Mutating a nanobody against a Jeotgalicoccus DUF771 protein

The target is a DUF771 domain-containing protein from Jeotgalicoccus, or possibly one domain of it.

Target sequence: MSGDLSLSLHAERMFVIMSSRGDLMKQFLEVKIEVPDTHVIITKEVYEQLQSQDFTGQYYYMKDLIRLTGRSRTWLNQNFLNQPDILKRIEPFTMFPKGKGSDWIFKATGLREYLENEFLEVLKSS

Starting nanobody, numbered sequentially along the chain: DVQLQESGGGLVQAGGSLRLSCAASGSVSSFSMMGWWRQAPGKEREFVARIIGGSITDLADSVKGRFTISIDSAENTLALQMNRLKPEDTAVYYCFAYRSDFYWGQGTQVTVSS

The predicted pose of the binder on its target:
């Protein structure tokens, strides 16, 4: 199975890696495999990172809250971030804006847990 | 122990203006958020406006372009400037402030006659 060297195509398209360092010489077969456009190749490390969903130490901002909830800034300000009981509930993982150029800051782990477990009730009440 | 006191309410003709003030028993700058809610007879409380960090403002859609919220540093008060008032703005207006808990004023009546 020397890859038939693709000699039907020309030997110069096959190559054998030779090393003057005394390494064992090996023959290689190059195979091109099309990756379907519905798929992507990633390293095992990237795959494991995606599966962990570890948000420790990450912070979210208003833009992330908009993205995660699918609600406009106006809706969030009028139906969520102005409600006394909600503000008290989210305070442990939330920093209020402090003035010019400042944004809402949410600890990612706290916000995601809240959105997963409690945010639906906010949607039902609005 | 935080006390809020509204003033500036009253009777005004439609199209007119009023300026509400809210004094706090401490510095208004000590609160992360201050604002106004209102309650018309027979209705639930309705958000009107808020100011966060003394400078970031949000207003309800029903009052945008007509109302302005600000901190008056010289008077140490929260202010709500209400222009082009409509009969549907008739309500008791409550000042609120937030610092680890919410604090509410007693309310001031605003009546807009047609």
């Amino acid at each position: 199975m020397s890859g038939d060297l693709s000699l039907s195509l020309h030997a110069e398209r096959m190559f054998v890696i030779m090393s003057s360092r005394g390494d064992l010489m090996k023959q290689f077969l190059e195979v091109k495999i099309e990756v379907p456009d519905t798929h992507v190749i990633i390293t095992k490390e990237v795959y494991e990172q995606l599966q962990s969903q570890d948000f420790t130490g990450q912070y979210y901002y208003m833009k992330d809250l908009i993205r995660l909830t699918g609600r406009s800034r106006t809706w969030l300000n009028q139906n969520f971030l102005n409600q006394p009981d909600i503000l008290k509930r989210i305070e442990p993982f939330t920093m209020f804006p402090k003035g010019k150029g400042s944004d809402w800051i949410f600890k990612a782990t706290g916000l995601r847990e809240y959105l997963e477990n409690e945010f639906l009730e906010v949607l039902k009440s609005s | 122990d935080v006390q809020l006191q509204e003033s500036g309410g009253g009777l005004v003709q439609a199209g007119g203006s009023l300026r509400l003030s809210c004094a706090a028993s401490g510095s208004v700058s000590s609160f992360s958020m201050m604002g106004w809610w209102r309650q018309a007879p027979g209705k639930e409380r309705e958000f009107v406006a808020r100011i966060i960090g003394g400078s970031i403002t949000d207003l309800a859609d029903s009052v945008k372009g007509r109302f302005t919220i600000s901190i008056d540093s010289a008077e140490n008060t929260l202010a709500l400037q209400m222009n082009r008032l409509k009969p549907e703005d008739t309500a008791v207006y409550y000042c609120f402030a937030y610092r680890s808990d919410f604090y509410w004023g007693q309310g001031t009546q605003v009546t807009v006659s047609s």

Every structure and binding verdict here comes from computation, and none from experiment.

Q: The starting nanobody is the template, the design to beat. Its CDR2 residue Ile52 rests against the target's Pro97 and Trp104. Would the Ile52Gln mutant be preferred for engaging the target?

A: No, the template is predicted to bind better. The mutant cannot be placed reliably on the target. Proline and tryptophan rings offer a largely nonpolar surface, which probably suits isoleucine better than a polar amide.

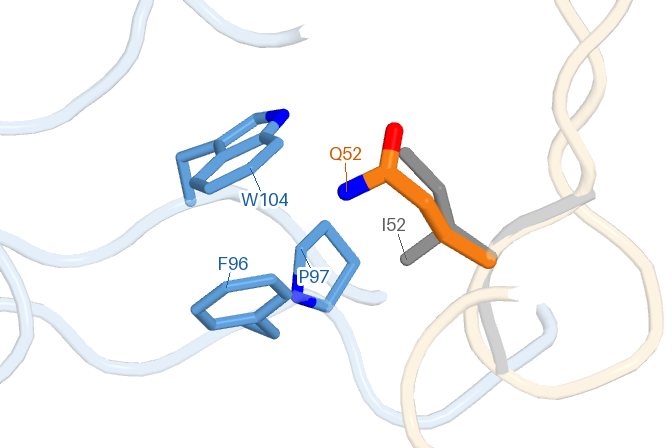
Ile52Gln overlaid on the template's pose near target Phe96, Pro97 and Trp104, with the old side chain gray, the new one orange and target residues blue. These views use one predicted model apiece and draw its polar contacts as dashes; a bond that most other predictions lack is treated as absent in the text.

Q: In the binder's CDR3, Tyr98 hydrogen-bonds to target Glu91 and lies against both it and target Phe96, while Phe102 contacts target Pro84 and Leu87. Do Tyr98Gln and Phe102Gly together undermine what the template does well?

A: Yes, they are predicted to undermine it, and the mutant's position is uncertain. Two aromatic rings disappear at once, so neither mutation can be blamed individually.

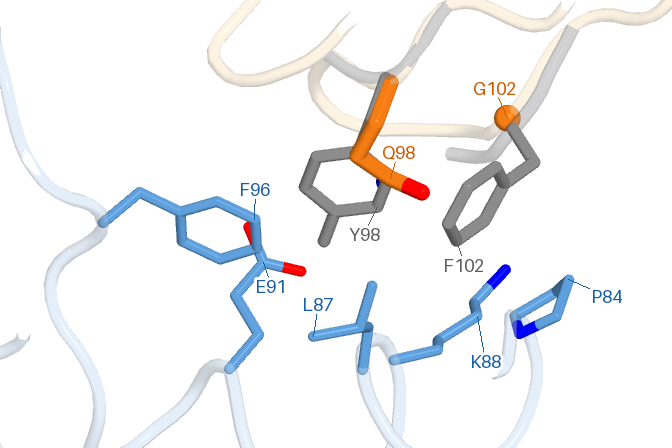
Tyr98Gln and Phe102Gly overlaid on the template's pose near target Pro84, Leu87, Lys88, Glu91 and Phe96.

Q: Is binding impaired by Tyr98Ser alone, which swaps the ring lying against target Glu91 and Phe96 for a small side chain?

A: Yes, modelled binding is impaired, and no dependable arrangement emerges. Serine keeps a hydroxyl, but is probably too short to reach the glutamate or cover the phenylalanine.

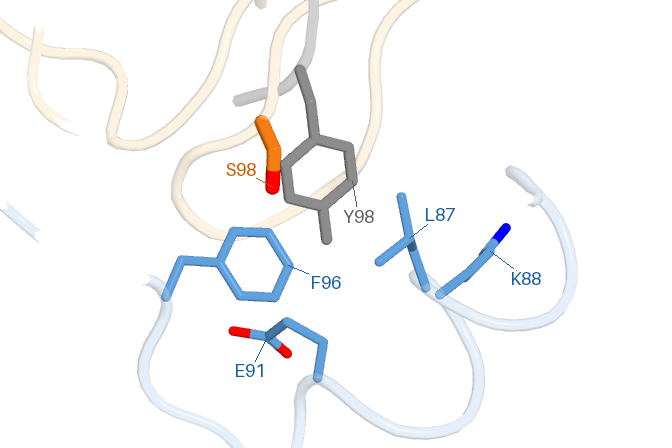
Tyr98Ser beside target Leu87, Lys88, Glu91 and Phe96.

Q: In CDR2, the binder's Arg50 hydrogen-bonds to target Asn77 and the backbone of Leu81, and also leans on that leucine. Binder Gly53 only grazes target Pro97, Lys98 and Gly99. After Arg50Lys and Gly53Asp, how well does the nanobody bind?

A: Probably less well than before, with no settled pose predicted. Lysine keeps the charge but lacks arginine's broad hydrogen-bonding head, and aspartate adds bulk and charge where there was no side chain. Either could be responsible.

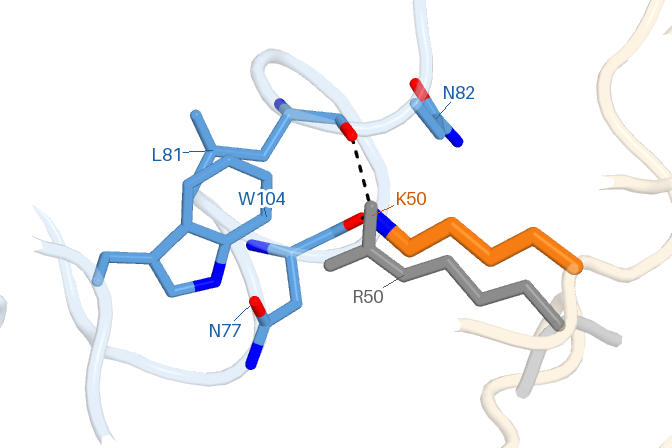
Arg50Lys beside target Asn77, Leu81, Asn82 and Trp104.

Q: The binder's Leu59, in CDR2, hydrogen-bonds through its backbone to target Gln78, and its Tyr98 meets target Glu91 and Phe96. Does combining Leu59Asp with Tyr98Phe gain or lose affinity?

A: It gains predicted affinity, and this mutant becomes the template. Binder Phe98 gives up the hydrogen bond but sits against target Lys88, Glu91 and Phe96. Binder Asp101, salt-bridged to Lys88 from the start, now also nestles against it, while Asp59 makes no consistent target contact. The ring at 98 seems to matter more than its hydroxyl, though the gain cannot be assigned to either mutation alone.

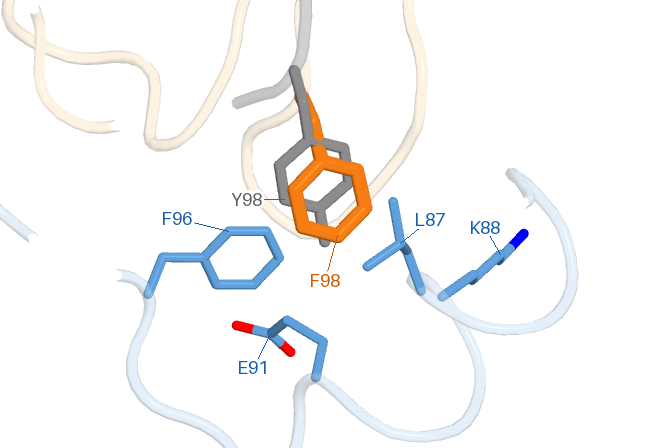
Tyr98Phe beside target Leu87, Lys88, Glu91 and Phe96.

Q: Would Phe98His, which changes the binder's ring against target Lys88, Glu91 and Phe96, be preferred over the new template?

A: No, the template is predicted to bind far better, and the mutant's placement is doubtful. Histidine is aromatic but smaller and more polar, so the site appears to want a broad hydrophobic face.

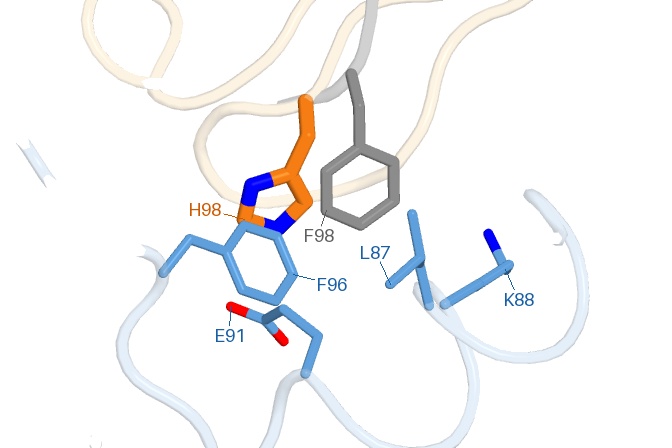
Phe98His beside target Leu87, Lys88, Glu91 and Phe96.

Q: Does Phe98Ser, which removes that ring from among target Lys88, Glu91 and Phe96, undermine the template?

A: Yes, severely, according to the prediction, which yields no trustworthy complex. Serine has now lost to both tyrosine and phenylalanine, probably because it leaves their space unfilled.

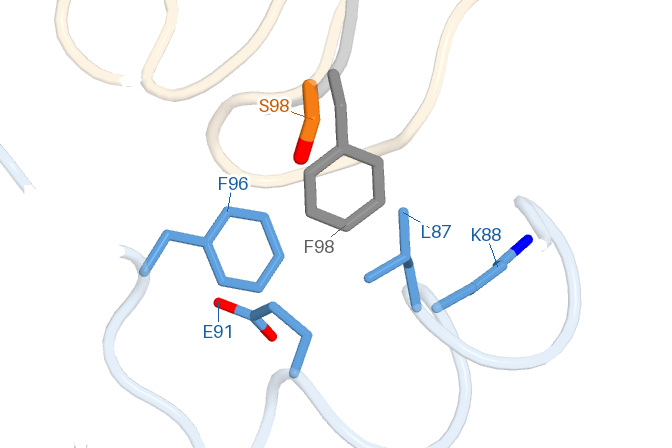
Phe98Ser beside target Leu87, Lys88, Glu91 and Phe96.

Q: In the current template, Arg50 hydrogen-bonds to target Asn77 and the Leu81 backbone, and lies along target Asn82. Is binding impaired by Arg50Val?

A: Yes, predicted binding is greatly impaired, and the nanobody finds no clear seat. Valine is short and has no side-chain donors, so it likely leaves these polar groups without a partner.

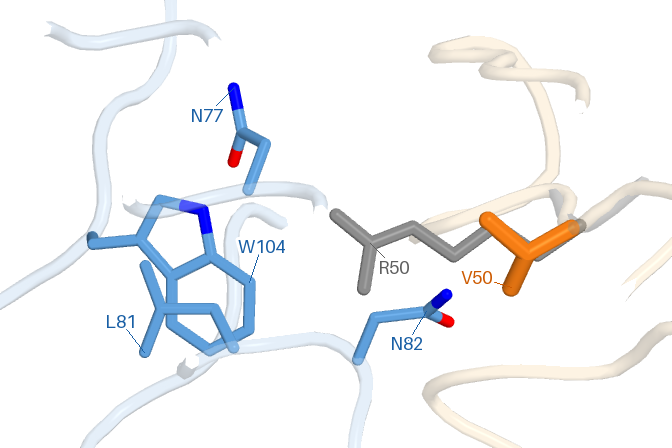
Arg50Val overlaid on the template's pose near target Asn77, Leu81, Asn82 and Trp104.

Q: Arg50Ile puts a somewhat larger hydrophobic residue in place of the arginine facing target Asn77, Leu81 and Asn82. How well does this mutant bind?

A: Probably far less well than the template, and its modelled position is unreliable. An extra carbon restores no hydrogen bonding, which suggests that this spot needs reach and polarity.

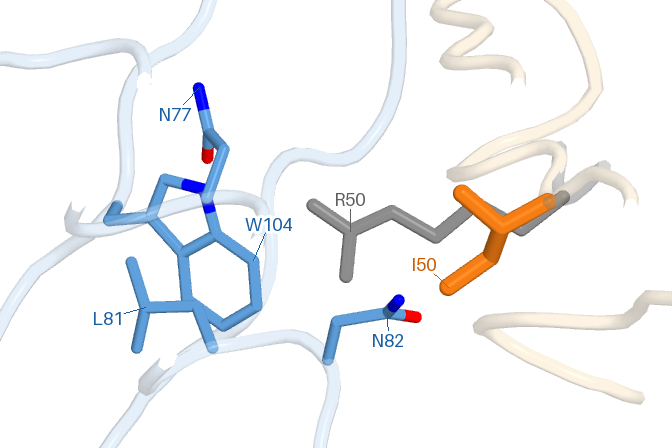
Arg50Ile overlaid on the template's pose near target Asn77, Leu81, Asn82 and Trp104.

Q: The binder's Ser32, in CDR1, touches target Phe96, and its Ser100, in CDR3, just brushes target Lys88 and Glu91. Do Ser32Ile and Ser100Tyr together gain or lose affinity?

A: They lose a great deal of predicted affinity, leaving no convincing pose. Branched isoleucine may fit awkwardly, or tyrosine may crowd the edge of the interface, but the pair does not separate these possibilities.

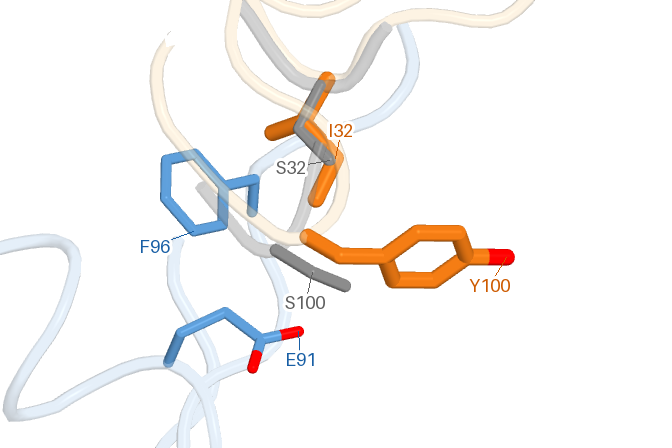
Ser32Ile and Ser100Tyr overlaid on the template's pose near target Glu91 and Phe96.

Q: The binder's Gly53 skims the target loop at Pro97, Lys98 and Gly99. Would the Gly53Leu mutant be preferred over the template?

A: No, the template is strongly favored in the prediction, and the mutant has no well-defined placement. Light contact need not mean spare room. Glycine may let the two loops approach closely, or allow a turn that other residues resist.

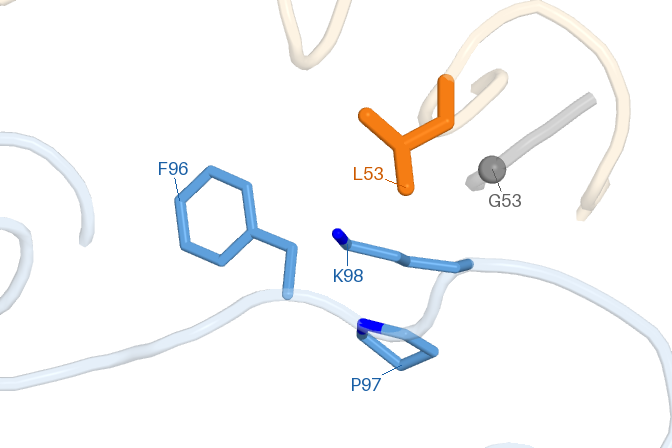
Gly53Leu beside target Phe96, Pro97 and Lys98.

Q: Does Gly53Pro, at the same glancing contact with target Pro97, Lys98 and Gly99, undermine the template?

A: Yes, the predicted loss is large, and the binding geometry is unresolved. Proline both adds bulk and restricts the backbone, so either explanation for glycine's advantage still fits.

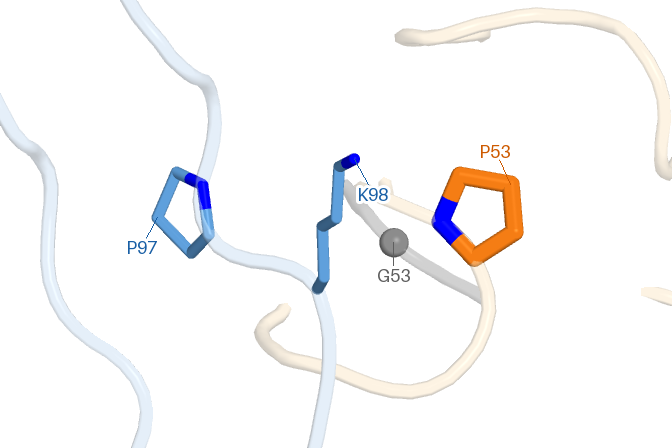
Gly53Pro beside target Pro97 and Lys98.

Q: Next door, the template's Ile52 rests on target Pro97. Is binding impaired by Ile52Pro?

A: Yes, heavily, by the computed comparison, and no firm pose is found. Proline is nonpolar, but it has less reach and may distort CDR2. Together with the glutamine result, this suggests that both shape and hydrophobicity count here.

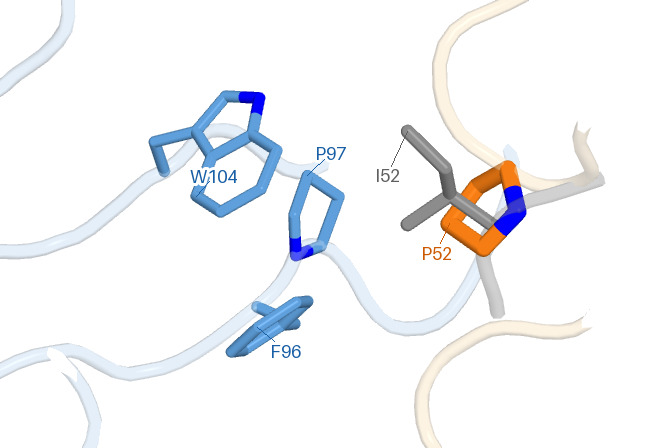
Ile52Pro overlaid on the template's pose near target Phe96, Pro97 and Trp104.

Q: The binder's Phe98 meets target Lys88, Glu91 and Phe96, and its Phe102 meets target Pro84 and Leu87. After Phe98Thr and Phe102Trp, how well does it bind?

A: Probably much less well than before, with the modelled complex in doubt. Losing the ring at 98 could be enough, as the serine mutants suggest, so tryptophan's own effect is unknown.

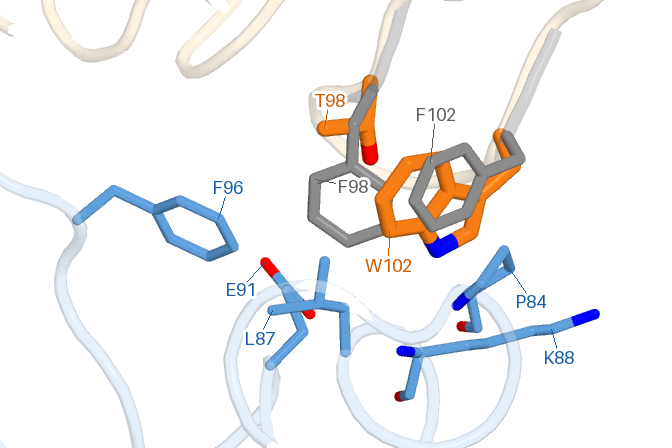
Phe98Thr and Phe102Trp overlaid on the template's pose near target Pro84, Leu87, Lys88, Glu91 and Phe96.

Q: In CDR2, the binder's Ile56 lies over target Pro97 and Gly99, while its Ser100 is at the fringe of target Lys88 and Glu91. Do Ile56Val and Ser100Thr gain or lose affinity?

A: Predicted affinity falls sharply, and the mutant cannot be positioned with any certainty. One mutation removes a carbon and the other adds one. The contacts do not explain so large an effect.

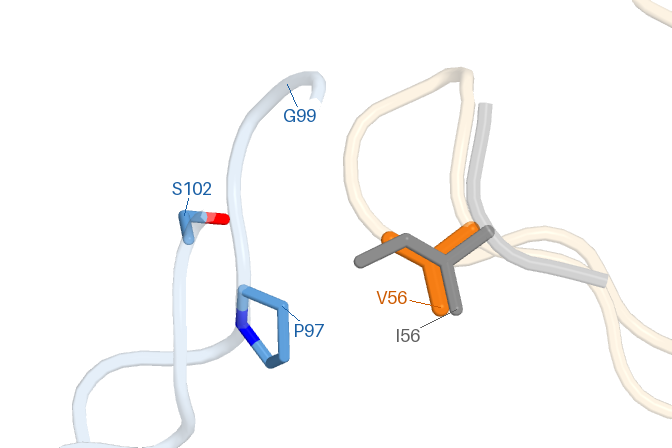
Ile56Val beside target Pro97, Gly99 and Ser102.

Q: Would Ser32His, at the CDR1 position touching target Phe96, be preferred over the template?

A: Yes, it is predicted to bind far better and becomes the template. His32 contacts the same phenylalanine, with no new partner to account for the gain. Its flat ring plausibly covers more of the target's aromatic surface than serine can.

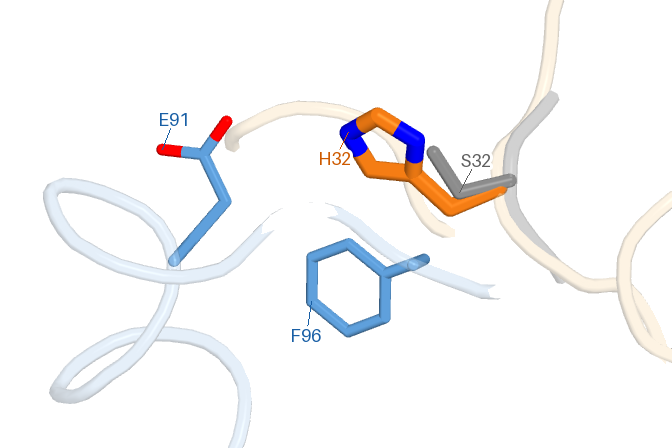
Ser32His beside target Glu91 and Phe96.

Q: The binder's Phe102 still sits against target Pro84 and Leu87. Does Phe102Ala undermine what this template does well?

A: No, it is predicted to build on it, and the mutation is kept. Ala102 makes only faint contact with Pro84, but other contacts shift. Binder Arg50 trades its hydrogen bond to the target's Leu81 backbone for one to Asn82, binder Asp58 gains one to target Gln78, and binder Ile52 regains target Trp104. Binder Met33 loses touch with target Phe96. Removing the ring may let the nanobody settle into a better overall fit.

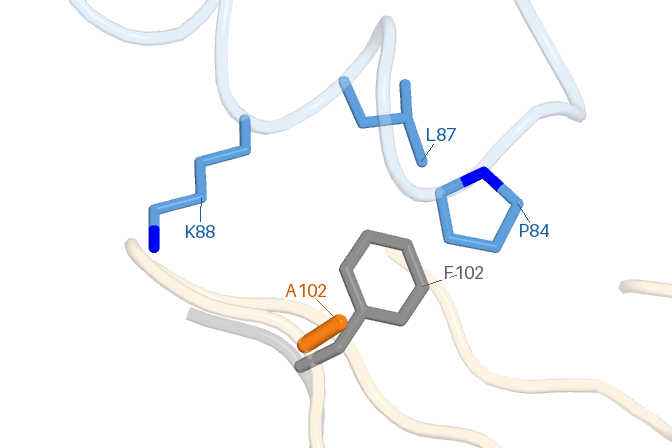
Phe102Ala beside target Pro84, Leu87 and Lys88.

The best design carries Ser32His, Leu59Asp, Tyr98Phe and Phe102Ala. It is predicted to bind far better than the starting nanobody, with a confidently modelled interface.

Final sequence: DVQLQESGGGLVQAGGSLRLSCAASGSVSSFHMMGWWRQAPGKEREFVARIIGGSITDDADSVKGRFTISIDSAENTLALQMNRLKPEDTAVYYCFAFRSDAYWGQGTQVTVSS

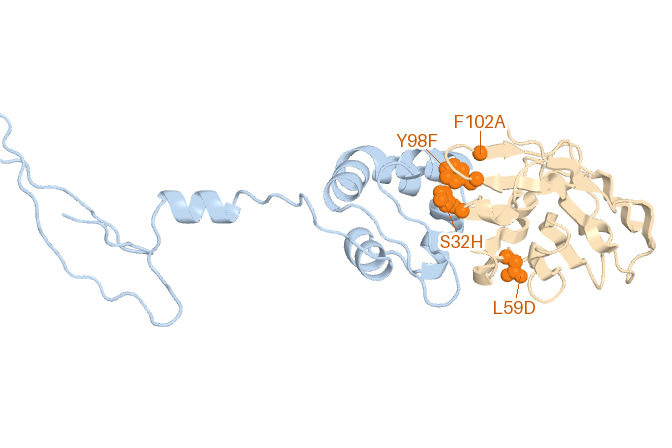
The whole final complex, with the target pale blue, the binder pale orange and side chains that differ from the start as orange spheres.

The predictions favor rings around the target's Phe96: histidine at binder position 32, and phenylalanine at 98, where it also meets target Leu87, Lys88 and Glu91. They favor arginine at 50 for hydrogen bonding to target Asn77 and Asn82, isoleucine at 52 against target Pro97 and Trp104, and glycine at 53. At 102, alanine is preferred to phenylalanine.

Other contacts in the final model are not tested individually. Binder Asp58 hydrogen-bonds to target Gln78 and Asn82, the backbone of binder Asp59 reaches Gln78, and binder Asp101 forms a salt bridge with target Lys88. Binder Ser55 hydrogen-bonds to the backbone of target Lys100, and binder Ile56 covers target Pro97 and Gly99. Hydrophobic binder residues, including Met33, Trp37, Phe96 and Trp104, shield the target's Pro84 and Leu87 between them.

The predictions argue against small or strongly polar residues at binder position 98, short hydrophobic ones at 50, glutamine or proline at 52, and leucine or proline at 53. They also suggest caution with Ser100, although it is only ever changed alongside another residue.